Designing a minibinder for glycine cleavage system H protein

The target is the glycine cleavage system H protein of Kocuria rhizophila.

Target sequence: MTNIPAELAYTAEHEWVQDLSEDSTFKVGITDHAQSELGEVVFVQLPEVGDTVTAGDVVGEIESTKSVSDLFAPVTGEIVSVNDELADNPGLLNEAPYEAGWLFTVRVESQDATAQLLDAQAYQQLLD

Starting binder: GLSEEERRRRLRELIEILKEIRVGRKIRTEARIAAAERELARAGGAEAERIAIRIDRLERFKERSQIQLTRMIEKLRRELQ

Backbone model:
Amino acid sequence: MTNIPAELAYTAEHEWVQDLSEDSTFKVGITDHAQSELGEVVFVQLPEVGDTVTAGDVVGEIESTKSVSDLFAPVTGEIVSVNDELADNPGLLNEAPYEAGWLFTVRVESQDATAQLLDAQAYQQLLD
Amino acid sequence: GLSEEERRRRLRELIEILKEIRVGRKIRTEARIAAAERELARAGGAEAERIAIRIDRLERFKERSQIQLTRMIEKLRRELQ
Repeated sequence: MTNIPAELAYTAEHEWVQDLSEDSTFKVGITDHAQSELGEVVFVQLPEVGDTVTAGDVVGEIESTKSVSDLFAPVTGEIVSVNDELADNPGLLNEAPYEAGWLFTVRVESQDATAQLLDAQAYQQLLD
Repeated sequence: GLSEEERRRRLRELIEILKEIRVGRKIRTEARIAAAERELARAGGAEAERIAIRIDRLERFKERSQIQLTRMIEKLRRELQ
């Protein structure tokens, strides 16, 4: 059974987005569904702090023993922080996708930056 | 947990997987850069600037992923000793 926290926003690419409620900054990770589909994650390429990204850009990559998946920017903005623990411990994506397995944070400029994101119910319907 | 033999077997398997990832990422990223460079040659203004930014990101991804994967492989080889 896939865990879909009710308070997060989501993309059709199986990423979650959390409003950090400060400085127009959002935390990004992959969903429990995504980590389950990937299998054992062995390598993660993250964007660099200071990168400007556009929603839909490829900004990284997640590689598992089974497959390769591009990581897309869920929103347009500037990368503020990245999860440096994933370099040596990529399995955090499997173990705790919503907690220790976060990917990066993004500061947005537009008030409408998250307008196209899905709520938990819409994301659940996508998985059904 | 795992027996020492099972642990060593798992480490060898992971090393081989990471080696394959390192080669595949280099090839794929180089192809993406080449394609973007062709796009840049035909672009101007703001579009050219966006493409140049994308190429720079891809070049950095290529370099950093090669370094990271090499370090991961070396670390696992040391654990195998």

All structures and binding changes here are computed predictions, not measurements.

1. Problem: Binder Arg28, on helix 1, forms salt bridges with target Glu61 and Glu63. Is Arg28Ala expected to enhance or reduce affinity? Solution: It is expected to reduce it, so the starting binder remains the running best. Alanine makes no lasting target contact, which suggests that this acidic patch needs a long, positive side chain.

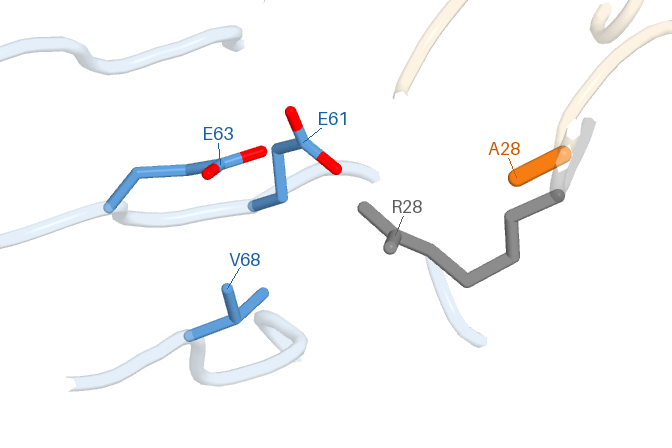
Arg28Ala near target Glu61, Glu63 and Val68, with the old side chain gray, the new one orange and target residues blue. Each close-up shows one of several predicted models, with close polar atoms joined by dashes; the description keeps to bonds found in a majority of the models.

2. Problem: Binder Leu69, on helix 2, rests against target Phe43. Does Leu69Met improve complementarity? Solution: No, predicted binding worsens, and leucine stays. Methionine still meets target Phe43, so the contacts offer no clear explanation; the branched, less flexible leucine may fit the ring better.

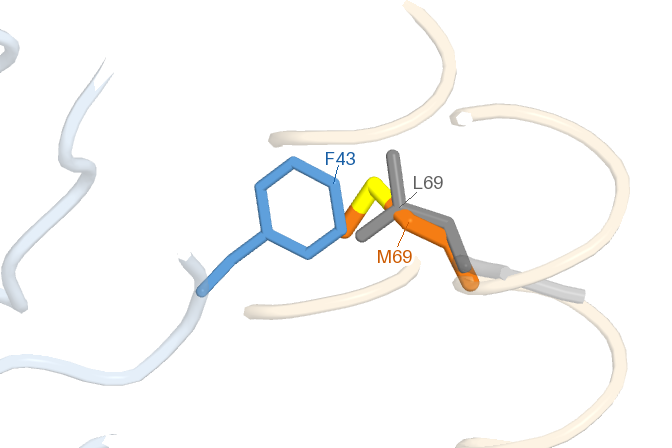
Leu69Met beside target Phe43.

3. Problem: On binder helix 2, Arg54 has no stable target partner, while Phe61 lies against target Gln45, Pro47, Val59 and Gly60. Claim: Arg54Lys with Phe61Met beats the running best. Agree or disagree? Solution: Agree, it is predicted to bind better, and both substitutions carry forward. Lys54 grazes target Asp57. Met61 contacts target Gln45, Val59 and Gly60, adding a backbone hydrogen bond to that glutamine. A flexible side chain may settle better on these strands, but neither substitution can be credited alone.

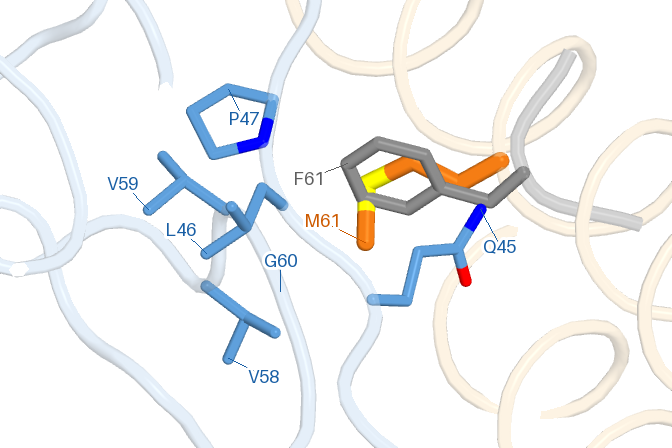
Phe61Met among target Gln45, Pro47, Val59 and Gly60.

4. Problem: Binder Arg25, on helix 1, touches target Phe43, hydrogen-bonds to Gln45 and forms a salt bridge with Glu61. Is Arg25His harmful or helpful? Solution: Helpful, by prediction, and this design becomes the running best. His25 simply leans on target Glu61, while binder Arg57 gains a hydrogen bond to the target Val58 backbone and binder Ser65 to target Gln45. The compact ring may let the helices seat better.

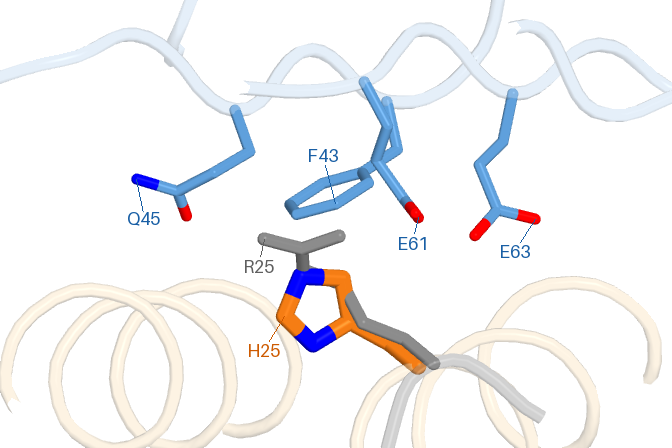
Arg25His near target Phe43, Gln45, Glu61 and Glu63.

5. Problem: Binder Glu37, on helix 1, has no persistent target contact. What does Glu37Lys do to affinity? Solution: Nothing meaningful; predicted affinity holds steady, and glutamate stays. Lysine finds no partner either, so the reversed charge is probably too remote to matter.

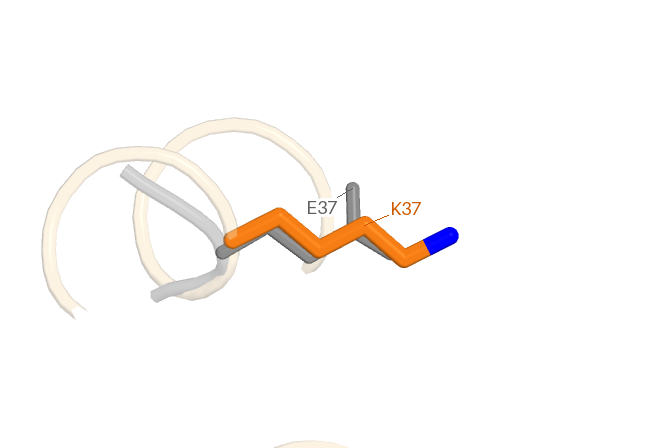
Glu37Lys, with no target residue close enough to draw.

6. Problem: Binder Ile21, on helix 1, touches target Phe43 and Glu63. Binder Arg64, on helix 2, pairs with target Glu48 and hydrogen-bonds to the target Leu46 backbone. Does Ile21His with Arg64Thr enhance binding? Solution: No, modelled binding is about the same, and neither is kept. His21 touches target Glu63 and hydrogen-bonds to the target Ser64 backbone, while Thr64 bonds to target Gln45. These polar contacts may offset the lost salt bridge.

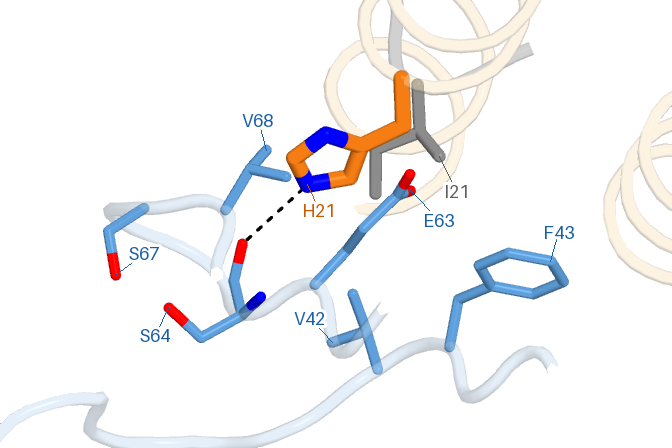
Ile21His near target Phe43, Glu63 and Ser64.

7. Problem: Binder Ile17, on helix 1, sits against target Thr65. Is Ile17Gln expected to enhance or reduce affinity? Solution: It is expected to do neither, and isoleucine stays. Glutamine preserves the contact and hydrogen-bonds to the target Ser64 backbone, perhaps only repaying the cost of taking its amide out of water.

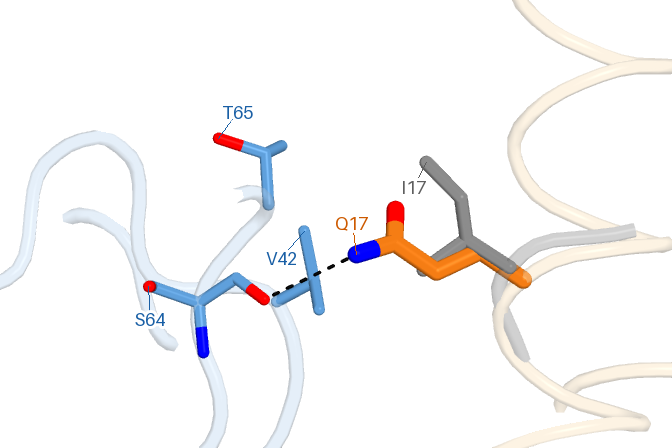
Ile17Gln beside target Val42, Ser64 and Thr65.

8. Problem: Binder Arg32, on helix 1, touches target Val58 and forms a salt bridge with Asp70; binder Met61 lies on target Gln45 and Gly60. Does Arg32Phe with Met61Arg improve complementarity? Solution: No, computed binding worsens, and both are dropped. Phe32 holds no lasting contact, while Arg61 touches target Gln45 and makes a backbone hydrogen bond to it, but leaves target Gly60. The missing salt bridge, poorer packing or both could be responsible.

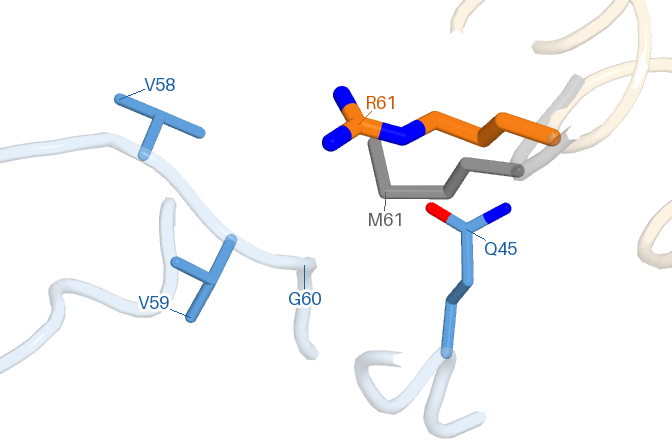
Met61Arg near target Gln45, Val58, Val59 and Gly60.

9. Problem: Binder His25 touches target Glu61, and binder Arg32 engages target Val58 and Asp70. Claim: His25Arg with Arg32Phe beats the running best. Agree or disagree? Solution: Disagree; it is predicted to bind worse and is set aside. Arg25 regains its bonds to target Gln45 and Glu61. Phe32 touches target Val58 and Asp70 but cannot form a salt bridge. Undoing the gain of design 4 probably contributes, so the phenylalanine's share is uncertain.

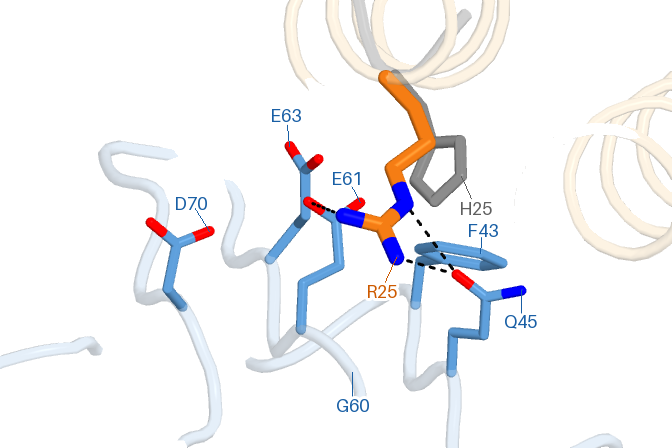
His25Arg near target Phe43, Gln45, Glu61 and Glu63.

10. Problem: Binder Arg32 still spans target Val58 and Asp70. Is Arg32Lys harmful or helpful? Solution: Neither, by prediction, and arginine stays. Lysine loses target Val58 but preserves the salt bridge to Asp70, suggesting that charge matters more here than exact shape.

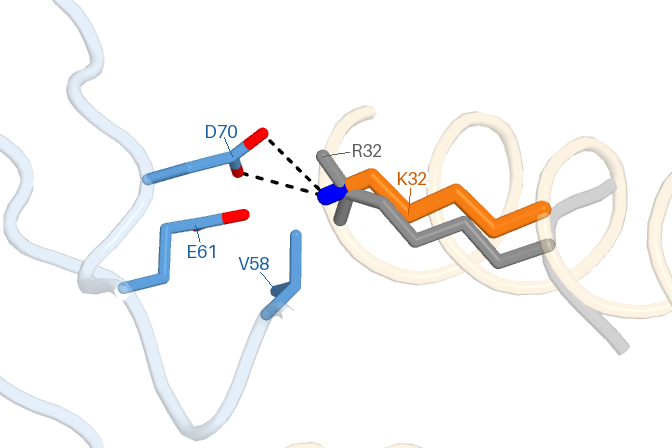
Arg32Lys near target Val58, Glu61 and Asp70.

11. Problem: Binder Arg57, on helix 2, touches target Asp51 and Val53, hydrogen-bonds to the target backbone at Thr52 and Val58, and pairs with target Asp57. What does Arg57Tyr do to affinity? Solution: Predicted affinity holds steady, and arginine stays. Tyrosine lies against target Asp51 and Val59 and hydrogen-bonds to the latter's backbone, which may compensate for the lost polar network.

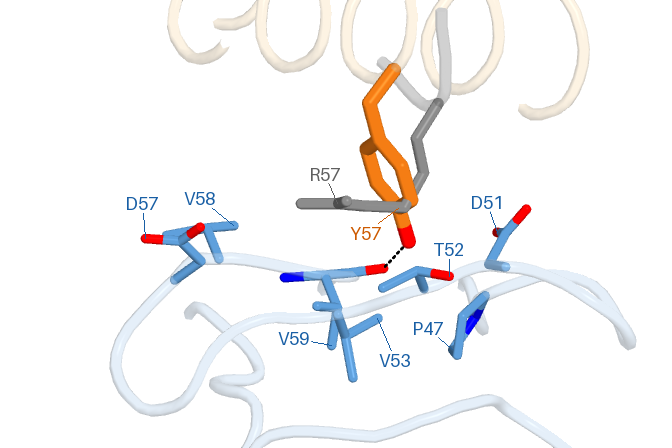
Arg57Tyr among target Asp51, Thr52, Val53, Asp57, Val58 and Val59.

12. Problem: On binder helix 2, Ile53 brushes target Thr52, and Arg60 forms salt bridges with target Glu48 and Asp51. Does Ile53Ser with Arg60Lys enhance binding? Solution: No, it reduces modelled binding, and neither is kept. Ser53 has no stable target partner, and Lys60 pairs only with target Glu48. Arginine's broad charged tip may span the acids better, though serine could also weaken the helix.

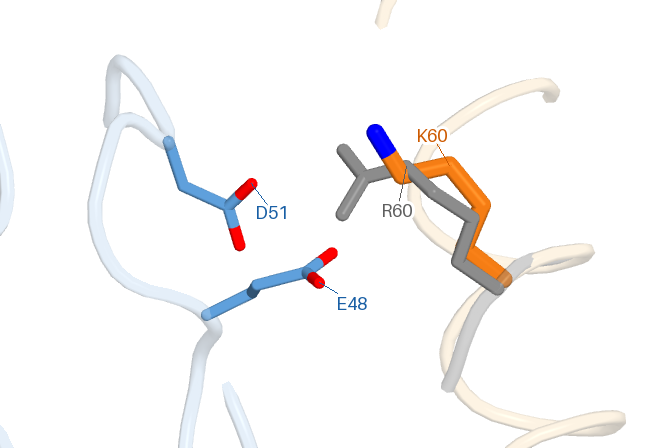
Arg60Lys beside target Glu48 and Asp51.

13. Problem: Binder Ile21 contacts target Phe43 and Glu63. Is Ile21Ala expected to enhance or reduce affinity? Solution: Neither is expected, and isoleucine stays. Alanine retains only target Glu63, but binder Leu18 now meets target Val42 and binder Met72 meets target Phe43, possibly making up for the lost bulk.

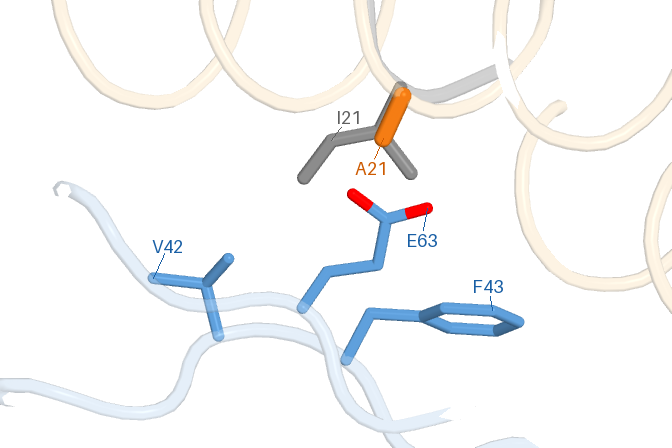
Ile21Ala near target Val42, Phe43 and Glu63.

14. Problem: Binder Arg28 pairs with target Glu61 and Glu63 and rests on target Val68. Does Arg28Ser improve complementarity? Solution: No, predicted binding worsens, and arginine stays. Serine only skims target Glu61. Like alanine, it appears to lack the reach and charge this patch favors.

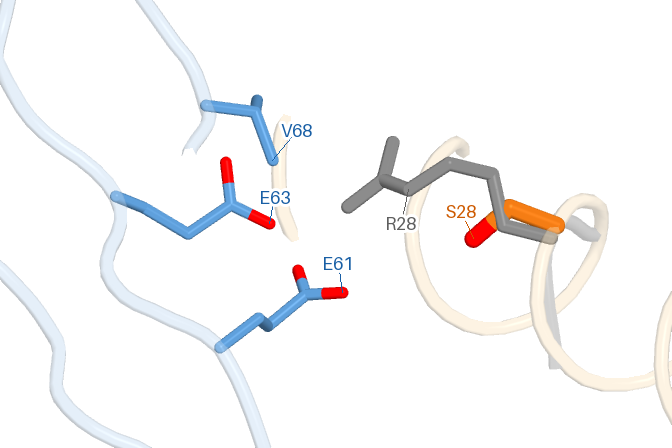
Arg28Ser near target Glu61, Glu63 and Val68.

15. Problem: Binder Ile17 touches target Thr65, while binder Met72, on helix 2, grazes target Val42, Phe43 and Ala87. Claim: Ile17Asn with Met72Val beats the running best. Agree or disagree? Solution: Disagree; it is predicted to bind worse, and both are dropped. Asn17 only brushes target Val42, Ser64 and Thr65, as Val72 does target Ala87 and Asp88. Looser packing or the lower helix preference of either new residue may be the cause.

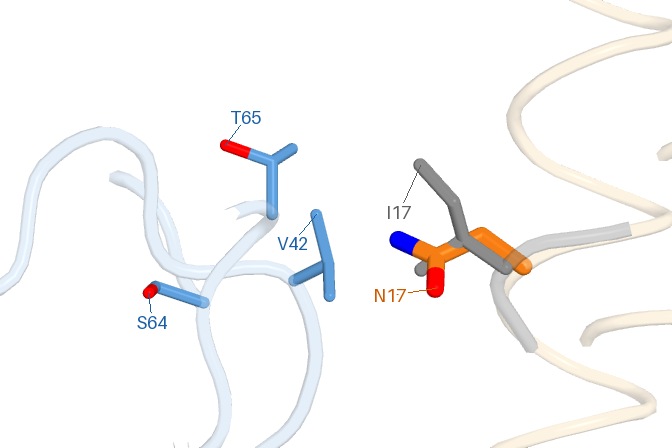
Ile17Asn beside target Val42, Ser64 and Thr65.

16. Problem: Binder Ser65, on helix 2, hydrogen-bonds to target Gln45. Is Ser65Gly harmful or helpful? Solution: Helpful, by prediction, and it is kept. Glycine hardly reaches target Gln45, while binder Gln68 gains a hydrogen bond to the target Val44 backbone. Removing the side chain may allow a closer fit, but that bond also appears in designs that do not improve, so it cannot explain the gain alone.

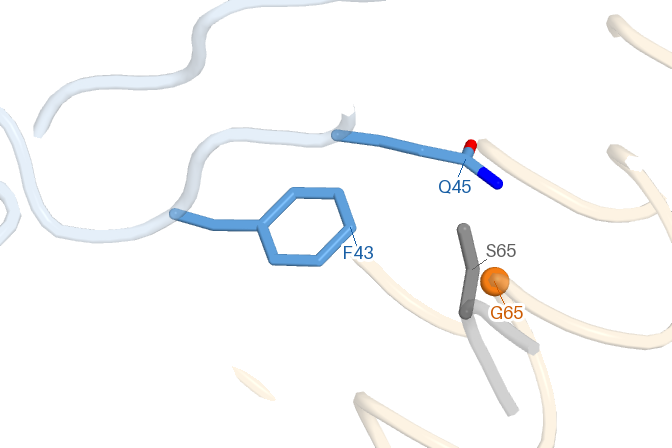
Ser65Gly beside target Phe43 and Gln45.

The best design overall carries Arg25His, Arg54Lys, Phe61Met and Ser65Gly. It is predicted to bind far better than the start, with a confidently modelled interface.

Final binder: GLSEEERRRRLRELIEILKEIRVGHKIRTEARIAAAERELARAGGAEAERIAIKIDRLERMKERGQIQLTRMIEKLRRELQ

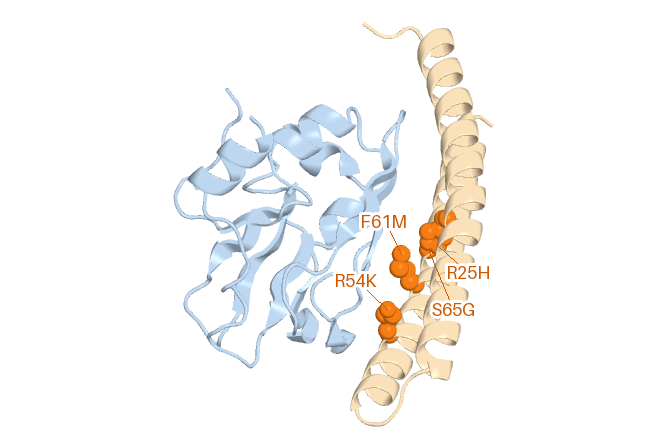
The final complex, with the target pale blue, the binder pale orange and side chains that differ from the start as orange spheres.

The predictions favor positive side chains facing the target's acidic patches. The clearest case is binder Arg28, against target Glu61 and Glu63. Binder position 32 accepts arginine or lysine opposite target Asp70. On binder helix 2, Arg60 and Arg64 engage the patch around target Glu48, while Arg50, Lys54 and Arg57 pair with target Asp57, although tyrosine is tolerated at binder position 57.

Around target Phe43 and Gln45, the predictions favor a close fit: binder histidine at 25, glycine at 65 and leucine at 69, with methionine at 61 supported only alongside Lys54. Binder Gln68 adds a bond to the target backbone, and binder Leu14, Ile17 and Ile21 supply further packing, though glutamine at 17 or alanine at 21 does about as well.

They disfavor small, uncharged residues at binder position 28 and methionine at 69. Arg32Phe, Met61Arg, Ile53Ser, Arg60Lys, Ile17Asn and Met72Val also merit caution, though each loses only as part of a pair.